# Side-chain replacements in a minibinder against a Komagataeibacter (2Fe-2S)-binding protein

The target was a (2Fe-2S)-binding protein from Komagataeibacter, possibly a single domain of it.

Target sequence: MEDGMRRDMTATMEVNGRACPVAPLSPTLGAAPTLLDVLREQVGDMSVKPGCRVGRCGGCMVLLDGQAINACLLPAYRAAGRSVITAAGIEMLPEGAIVREELVQGNAFQCGYCAPGFVIAITALMRETGGHVGRAQIRAAMSGNLCRCTGYASIERAVLRIARRVAAIPAGG

Starting binder sequence: PSPEQRLQRSAVATYQELEREFERTGASEEEMREAIRRAVKEKARSPDEVELIVYNAAYNLGMNFIELLAEAQ

The two are predicted to dock like this:
Amino acid sequence: MEDGMRRDMTATMEVNGRACPVAPLSPTLGAAPTLLDVLREQVGDMSVKPGCRVGRCGGCMVLLDGQAINACLLPAYRAAGRSVITAAGIEMLPEGAIVREELVQGNAFQCGYCAPGFVIAITALMRETGGHVGRAQIRAAMSGNLCRCTGYASIERAVLRIARRVAAIPAGG
Amino acid sequence: PSPEQRLQRSAVATYQELEREFERTGASEEEMREAIRRAVKEKARSPDEVELIVYNAAYNLGMNFIELLAEAQ
């Protein structure tokens, strides 16, 4: 049986610029799936990683209306009417393209599992500061991200390179 | 951290205090539900924080979110 009337009235979110339905509450269990679950299972975006589910590891970070948030801690329905950018879509943002290039193509990470969360956290920092950051701000921005494979010194050096490039972006563009 | 991240962290911290208490006391499901209601009343500063505390509890304890939220309001 088609439910097109209900589907047309369903709230939506944007994910990387594309309209996506917001998953409804499950009537049988009263469950509300997390934004992480919806992004992975319905949208198919595997750049958003499951991990600790308590906000410590950062693997599930996304930008929600330009702000870094932990997708594993957000009921999916709270993303309705809002814009989500994942690591997979981060190049839509000029700062994000620089971050991805320097962290991923610059071999800042050994295994890569933690990289998407760092990409989000660092992009948020660059957008907030325009690249005008010191080491203390960088460490604070990464305090919600864990990486078991890569030394933080390598990541920090890459972030300093990123910051210089972001600061060089023309303001009037 | 963003305003939403601060809200998320506050709600998780509230739930984690409850979880430690439940582990220490061996709380029954009924005792857990009462403690969640009490924590919401004492600690939540907004309807959004009520919702997130309850959401974290329901998700981690395998409880029905809609029922638990209705009980907490």
């Amino acid at each position: 049986m088609e439910d097109g009337m209900r589907r047309d009235m369903t709230a939506t979110m944007e994910v990387n610029g594309r309209a996506c339905p917001v998953a409804p509450l499950s009537p049988t269990l009263g469950a509300a799936p997390t934004l992480l679950d919806v992004l992975r299972e319905q949208v198919g975006d595997m750049s958003v990683k499951p991990g600790c589910r308590v906000g410590r590891c950062g693997g599930c970070m996304v930008l929600l209306d330009g702000q870094a948030i932990n997708a594993c801690l957000l009921p999916a329905y709270r993303a309705a009417g809002r814009s989500v950018i994942t690591a997979a879509g981060i190049e839509m943002l000029p700062e994000g393209a620089i971050v991805r290039e320097e962290l991923v193509q610059g071999n800042a990470f050994q295994c890569g599992y933690c990289a998407p969360g760092f990409v989000i956290a660092i992009t948020a920092l660059m957008r907030e500061t325009g690249g005008h950051v010191g080491r203390a701000q960088i460490r604070a921005a990464m305090s919600g991200n864990l990486c078991r494979c890569t030394g933080y010194a390598s990541i920090e050096r890459a972030v300093l390179r990123i910051a210089r490039r972001v600061a060089a972006i023309p303001a009037g563009g | 951290p963003s305003p939403e991240q601060r809200l998320q962290r506050s709600a998780v911290a509230t739930y984690q205090e409850l979880e430690r208490e439940f582990e220490r006391t061996g709380a029954s499901e009924e005792e857990m539900r009462e403690a969640i209601r009490r924590a919401v009343k004492e600690k939540a500063r907004s309807p959004d924080e009520v919702e997130l505390i309850v959401y974290n509890a329901a998700y981690n304890l395998g409880m029905n979110f809609i029922e638990l939220l209705a009980e907490a309001q």

Nothing was measured in the laboratory: the structures were computed, and each effect was judged from the predicted interface.

## Trial 1: Y55->S

Y55->S was predicted to be very harmful. From binder helix 3, the tyrosine had hydrogen-bonded to the backbone of target A32 and T34 and rested against both residues and P75. Serine keeps a hydroxyl but probably lacked the reach for these contacts, and the complex could no longer be modelled with confidence.

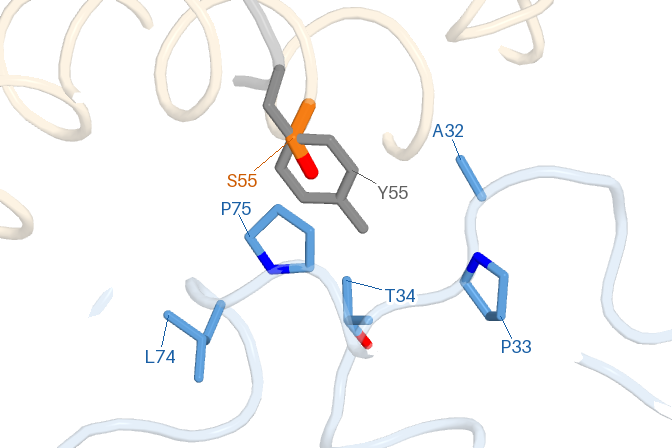
Y55->S near target A32, T34 and P75, with the old side chain gray, the new one orange and target residues blue. Throughout, dashed lines are the polar contacts of just the one model drawn; the text follows the consensus of the predictions, so the two can differ.

## Trial 2: E51->D

E51->D gave a large predicted loss. The glutamate, also in helix 3, had packed against and hydrogen-bonded to target Y77 while forming a salt bridge with R78. No reliable binding arrangement emerged with aspartate, which has the same charge but one methylene fewer, suggesting that length mattered.

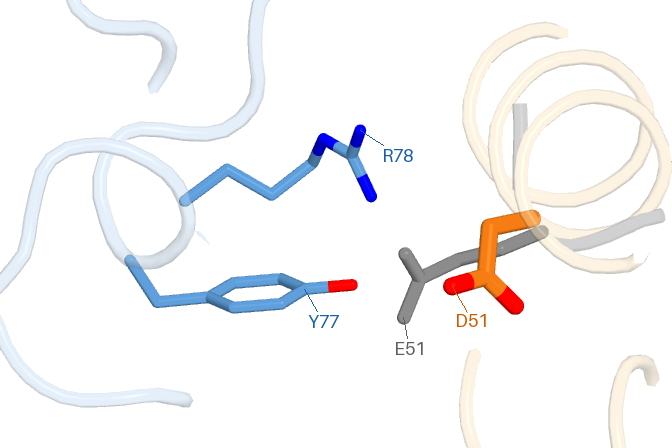
E51->D beside target Y77 and R78.

## Trial 3: F65->H

F65->H was predicted to be harmless but no improvement, so it was not kept. In helix 4, phenylalanine had contacted target L25, A32 and Y77, with a backbone hydrogen bond to G30. Histidine instead lay against target A31 and Y77 and hydrogen-bonded to the latter. Binder Y55 and Y59 gained contact with target A31, perhaps helping to offset losses elsewhere, including the Y59 bond to target R53.

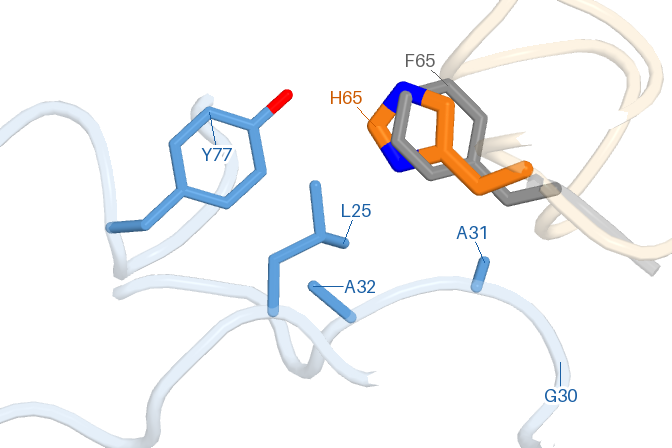
F65->H among target L25, G30, A31, A32 and Y77.

## Trial 4: E23->A

E23->A was predicted to be neutral and was not retained. Neither side chain at this helix 1 position made persistent contact with the target.

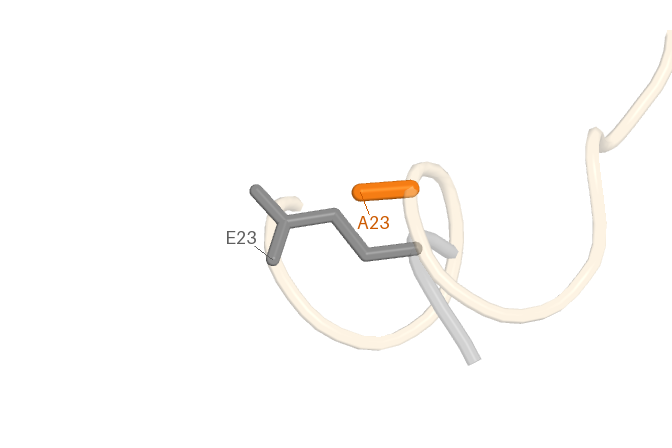
E23->A, with no target residue close enough to be drawn.

## Trial 5: E4->L

E4->L was predicted to be helpful and was carried forward. The helix 1 glutamate had contacted target I69 and formed a salt bridge with R78. Leucine gave up that bridge but packed against both I69 and L74, while binder L52 lost contact with target P75. A nonpolar side chain plausibly suited this hydrophobic patch better, especially as other binder acids lay near target R78.

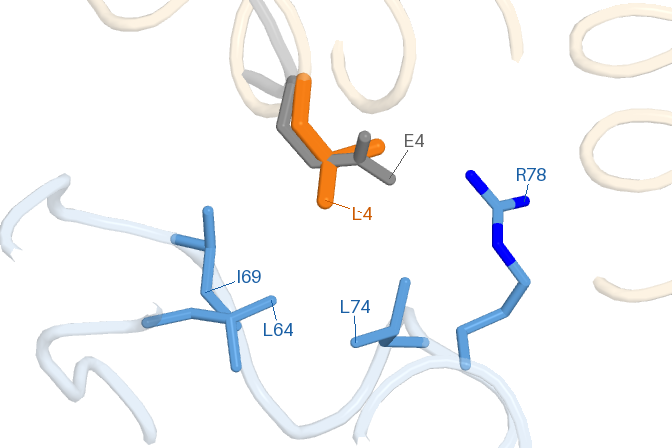
E4->L near target L64, I69, L74 and R78.

## Trial 6: F65->S

With F65->S, the binder was predicted to bind worse than the best design so far. The ring's contacts with target L25, A32 and Y77 gave way to glancing ones with G30, A31 and A32, and binder I66 shifted from target P27 to A31. Since histidine had been tolerated, the cost probably came from losing a ring against target Y77 rather than from polarity.

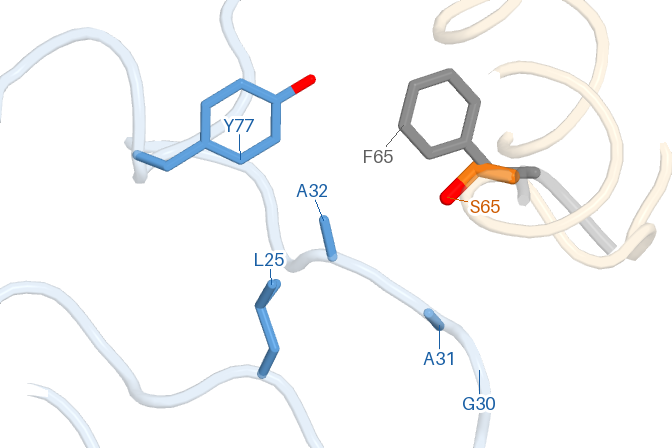
F65->S with target L25, G30, A31, A32 and Y77.

## Trial 7: Q5->Y + V12->M + Y55->N + Y59->K

Together, these replacements gave a predicted loss. In helix 1, Y5 kept contact with target I69 and added M61 but lacked glutamine's hydrogen bond to N70, while M12 retained target V54 and lost L73. In helix 3, N55 contacted only target P75, abandoning tyrosine's bonds to the A32–T34 backbone. K59 exchanged a hydrogen bond with target R53 for a salt bridge with D37. Losing Y55 was a plausible cause, although the combination could not isolate it.

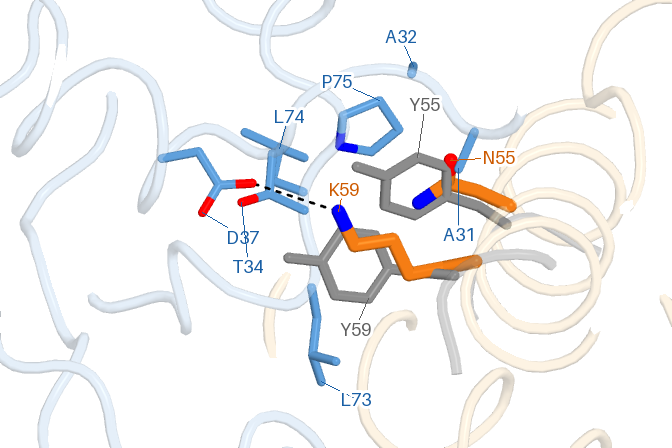
Y55->N + Y59->K near target A31, A32, T34, D37 and P75.

## Trial 8: Y55->I

Y55->I was predicted to be severely harmful. Isoleucine offered nonpolar bulk but no hydroxyl to reproduce tyrosine's hydrogen bonds to the backbone of target A32, P33 and T34, and the binder's placement became uncertain. Hydrophobicity alone apparently did not suffice.

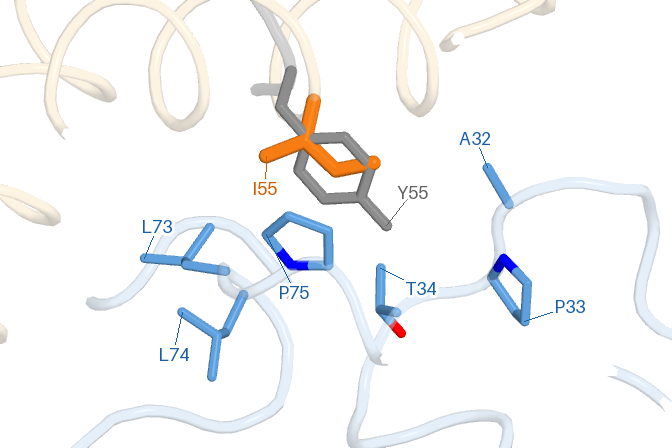
Y55->I beside target A32, P33, T34 and P75.

## Trial 9: D48->Q

D48->Q produced a large predicted loss. This helix 3 aspartate had formed a salt bridge with target R78, which neutral glutamine cannot do. No trustworthy model of the complex resulted, suggesting that the charge pair helped position the binder, though the added length could also have interfered.

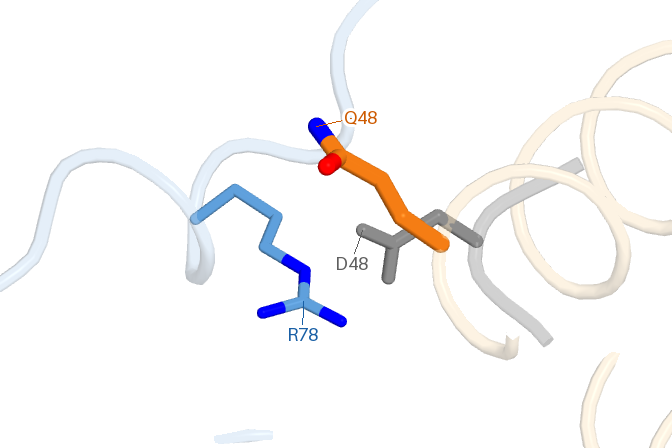
D48->Q next to target R78.

## Trial 10: P3->R

P3->R left predicted binding about the same and was set aside. Proline, at the start of helix 1, had only grazed target Q67, and arginine found no lasting partner.

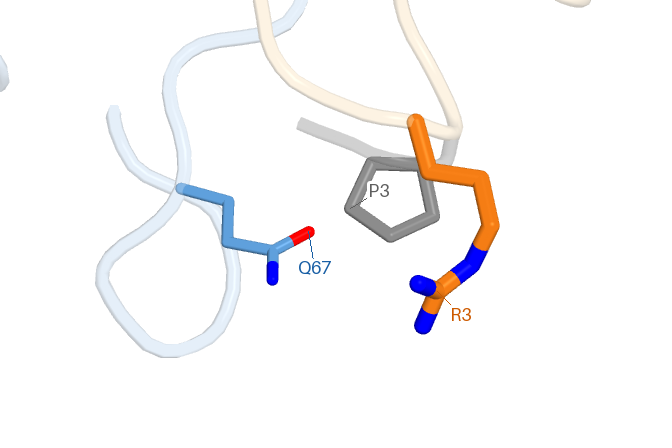
P3->R near target Q67.

## Trial 11: V12->Y

V12->Y was predicted to be harmless, without a gain, so valine stayed. Both side chains lay against target V54 and L73, suggesting room for a ring but no reward for it. Elsewhere, binder Y59 gained contact with target A31 and binder N64 lost target G30.

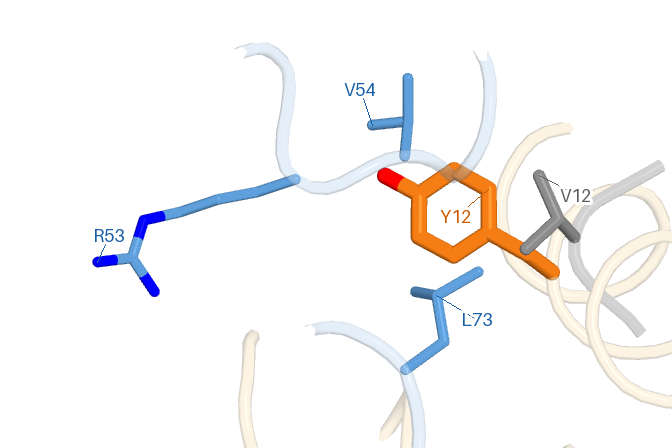
V12->Y with target R53, V54 and L73.

## Trial 12: Y55->M

Y55->M was predicted to be harmful, although the complex could still be modelled. Methionine settled against target L73, L74 and P75, leaving the A32–T34 backbone without tyrosine's hydrogen bonds. Binder F65 also lost its contact with target L25 and its bond to G30. The flexible chain seemed to recover some packing, but could not span the distance from P75 to that loop as tyrosine had.

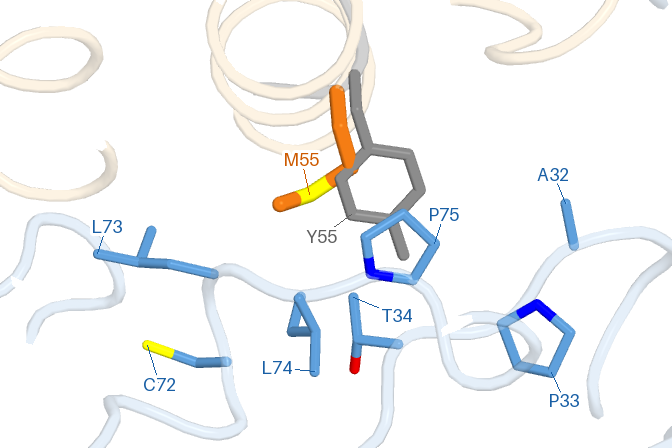
Y55->M among target A32, T34, L73, L74 and P75.

## Trial 13: M63->F

M63->F had essentially no predicted effect and was not adopted. In the binder loop before helix 4, both side chains merely brushed target G30.

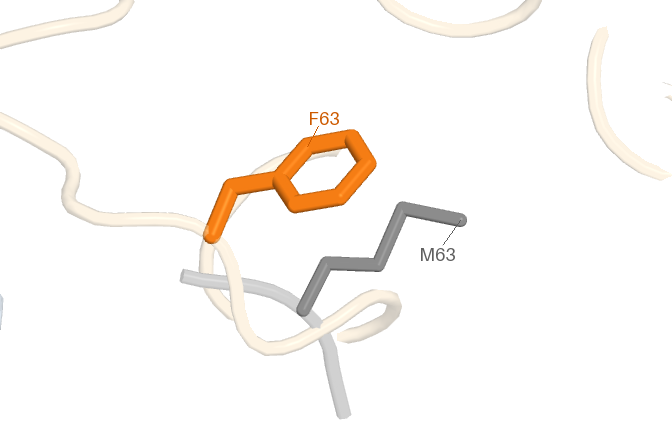
M63->F, with no target residue near enough to be shown.

## Trial 14: N56->Q

N56->Q gave a predicted gain and became part of the best design so far. Both amides, on helix 3, made only marginal contact with target L73. Binder N64 lost its packing against target G30, and binder F65 lost its backbone bond to the same residue. These contacts did not explain the improvement.

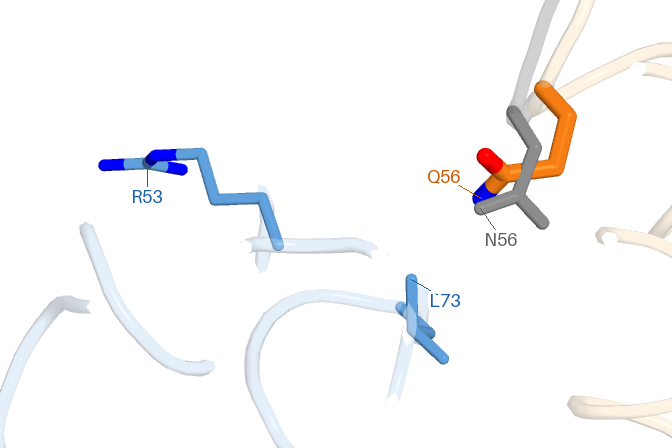
N56->Q near target R53 and L73.

## Trial 15: V12->Q

With V12->Q, the design was predicted to bind much worse. Glutamine contacted target V54 and L73 just as valine had, while binder Y59 switched its hydrogen bond from target R53 to D37. Such modest changes did not account for the size of the loss.

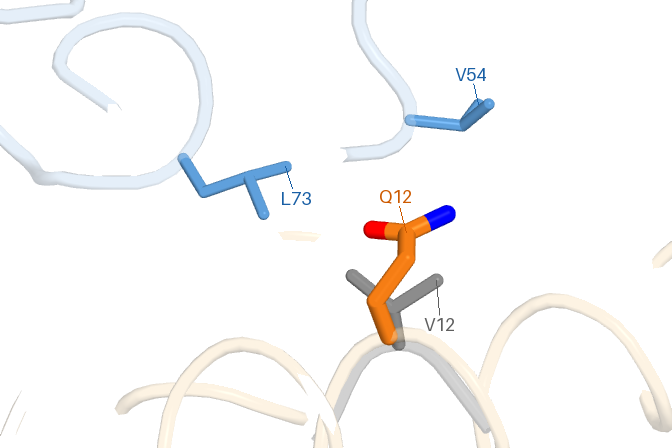
V12->Q beside target V54 and L73.

## Trial 16: Q5->S + Q16->M + N64->W + I66->D

This combination was predicted to be very harmful. Binder Q5 had contacted target A68 and I69 and hydrogen-bonded to N70, whereas binder Q16 had only skimmed target V54. In the binder loop, N64 had bonded to the backbone of target P27 and L29, and in helix 4, I66 had rested on target L25, S26 and P27. No dependable complex was obtained afterwards. Shortening Q5, enlarging N64 or placing a charge against a largely nonpolar surface could each have contributed.

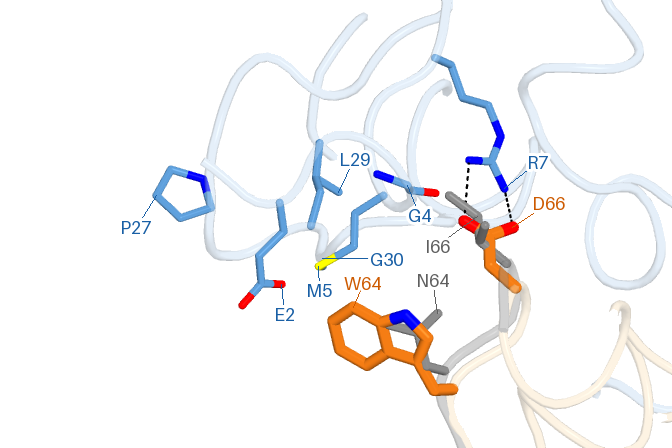
N64->W + I66->D near target P27, L29 and G30.

## Trial 17: Q8->I + V12->Q + M32->K + R45->K

These replacements were jointly predicted to be helpful, and all were carried forward. In helix 1, I8 kept contact with target L73 but gave up glutamine's packing and hydrogen bond with N70. Binder Q5 and R9 gained bonds to target N70, perhaps compensating. Q12 preserved valine's contacts with target V54 and L73, and binder Q16 now packed against V54 too. Binder positions 32, in helix 2, and 45, in a loop, had no stable target contact before or after.

No single replacement could be credited. V12->Q alone had given a large predicted loss, so its effect apparently depended on the accompanying changes.

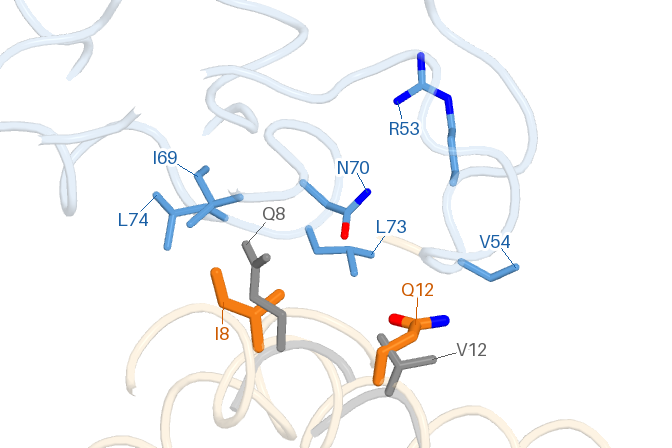
Q8->I + V12->Q with target V54, I69, N70 and L73.

## Trial 18: F65->W

F65->W resulted in a predicted loss. Tryptophan kept the backbone bond to target G30 and contact with Y77, but exchanged L25 for A31. Neighboring binder I66 lost target L25 and P27, and binder N64 lost target G30. The larger ring may have displaced this end of the binder.

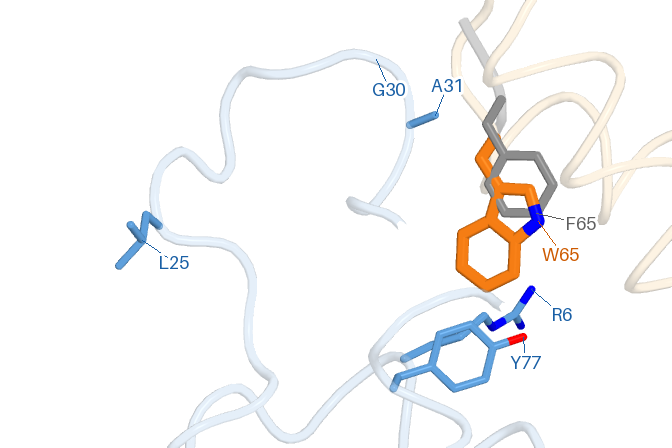
F65->W among target L25, G30, A31 and Y77.

## Final design

The best design overall carried E4->L + Q8->I + V12->Q + M32->K + R45->K + N56->Q. It was predicted to bind far better than the starting design, with a confidently modelled interface.

Final binder sequence: PSPLQRLIRSAQATYQELEREFERTGASEEEKREAIRRAVKEKAKSPDEVELIVYQAAYNLGMNFIELLAEAQ

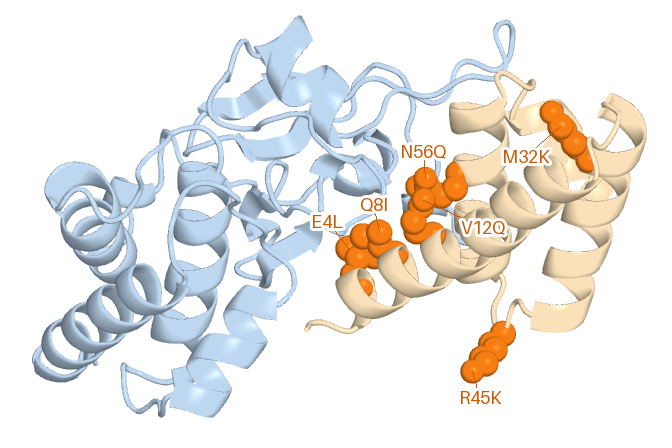
The final complex, with the target pale blue, the binder pale orange and side chains differing from the start as orange spheres.

## What the predictions favored

The predictions favored preserving the core contacts of binder helix 3: Y55 spanning target P75 and the A32–T34 backbone, E51 reaching target Y77, and D48 pairing with target R78. Every substitute tried at these positions gave a predicted loss, even the conservative E51->D. Nearby in the final model, binder Y59 hydrogen-bonded to target D37 and R53, and binder Q56 to the backbone of target L73.

In helix 4, the predictions favored a medium-sized ring at position 65 against target Y77, with serine apparently too small and tryptophan too large. Binder I66 covered target L25 and P27, though it was never tested alone.

In helix 1, leucine was preferred to glutamate at position 4, although its contacts with target I69 and L74 did not persist in the final model. That model placed binder I8 against target L73 and the polar Q5 and R9 against target N70. Position 12, facing target V54 and L73, tolerated valine or tyrosine, but glutamine was favored only in combination. The replacements tried at peripheral binder positions 3, 23 and 63 offered no predicted benefit.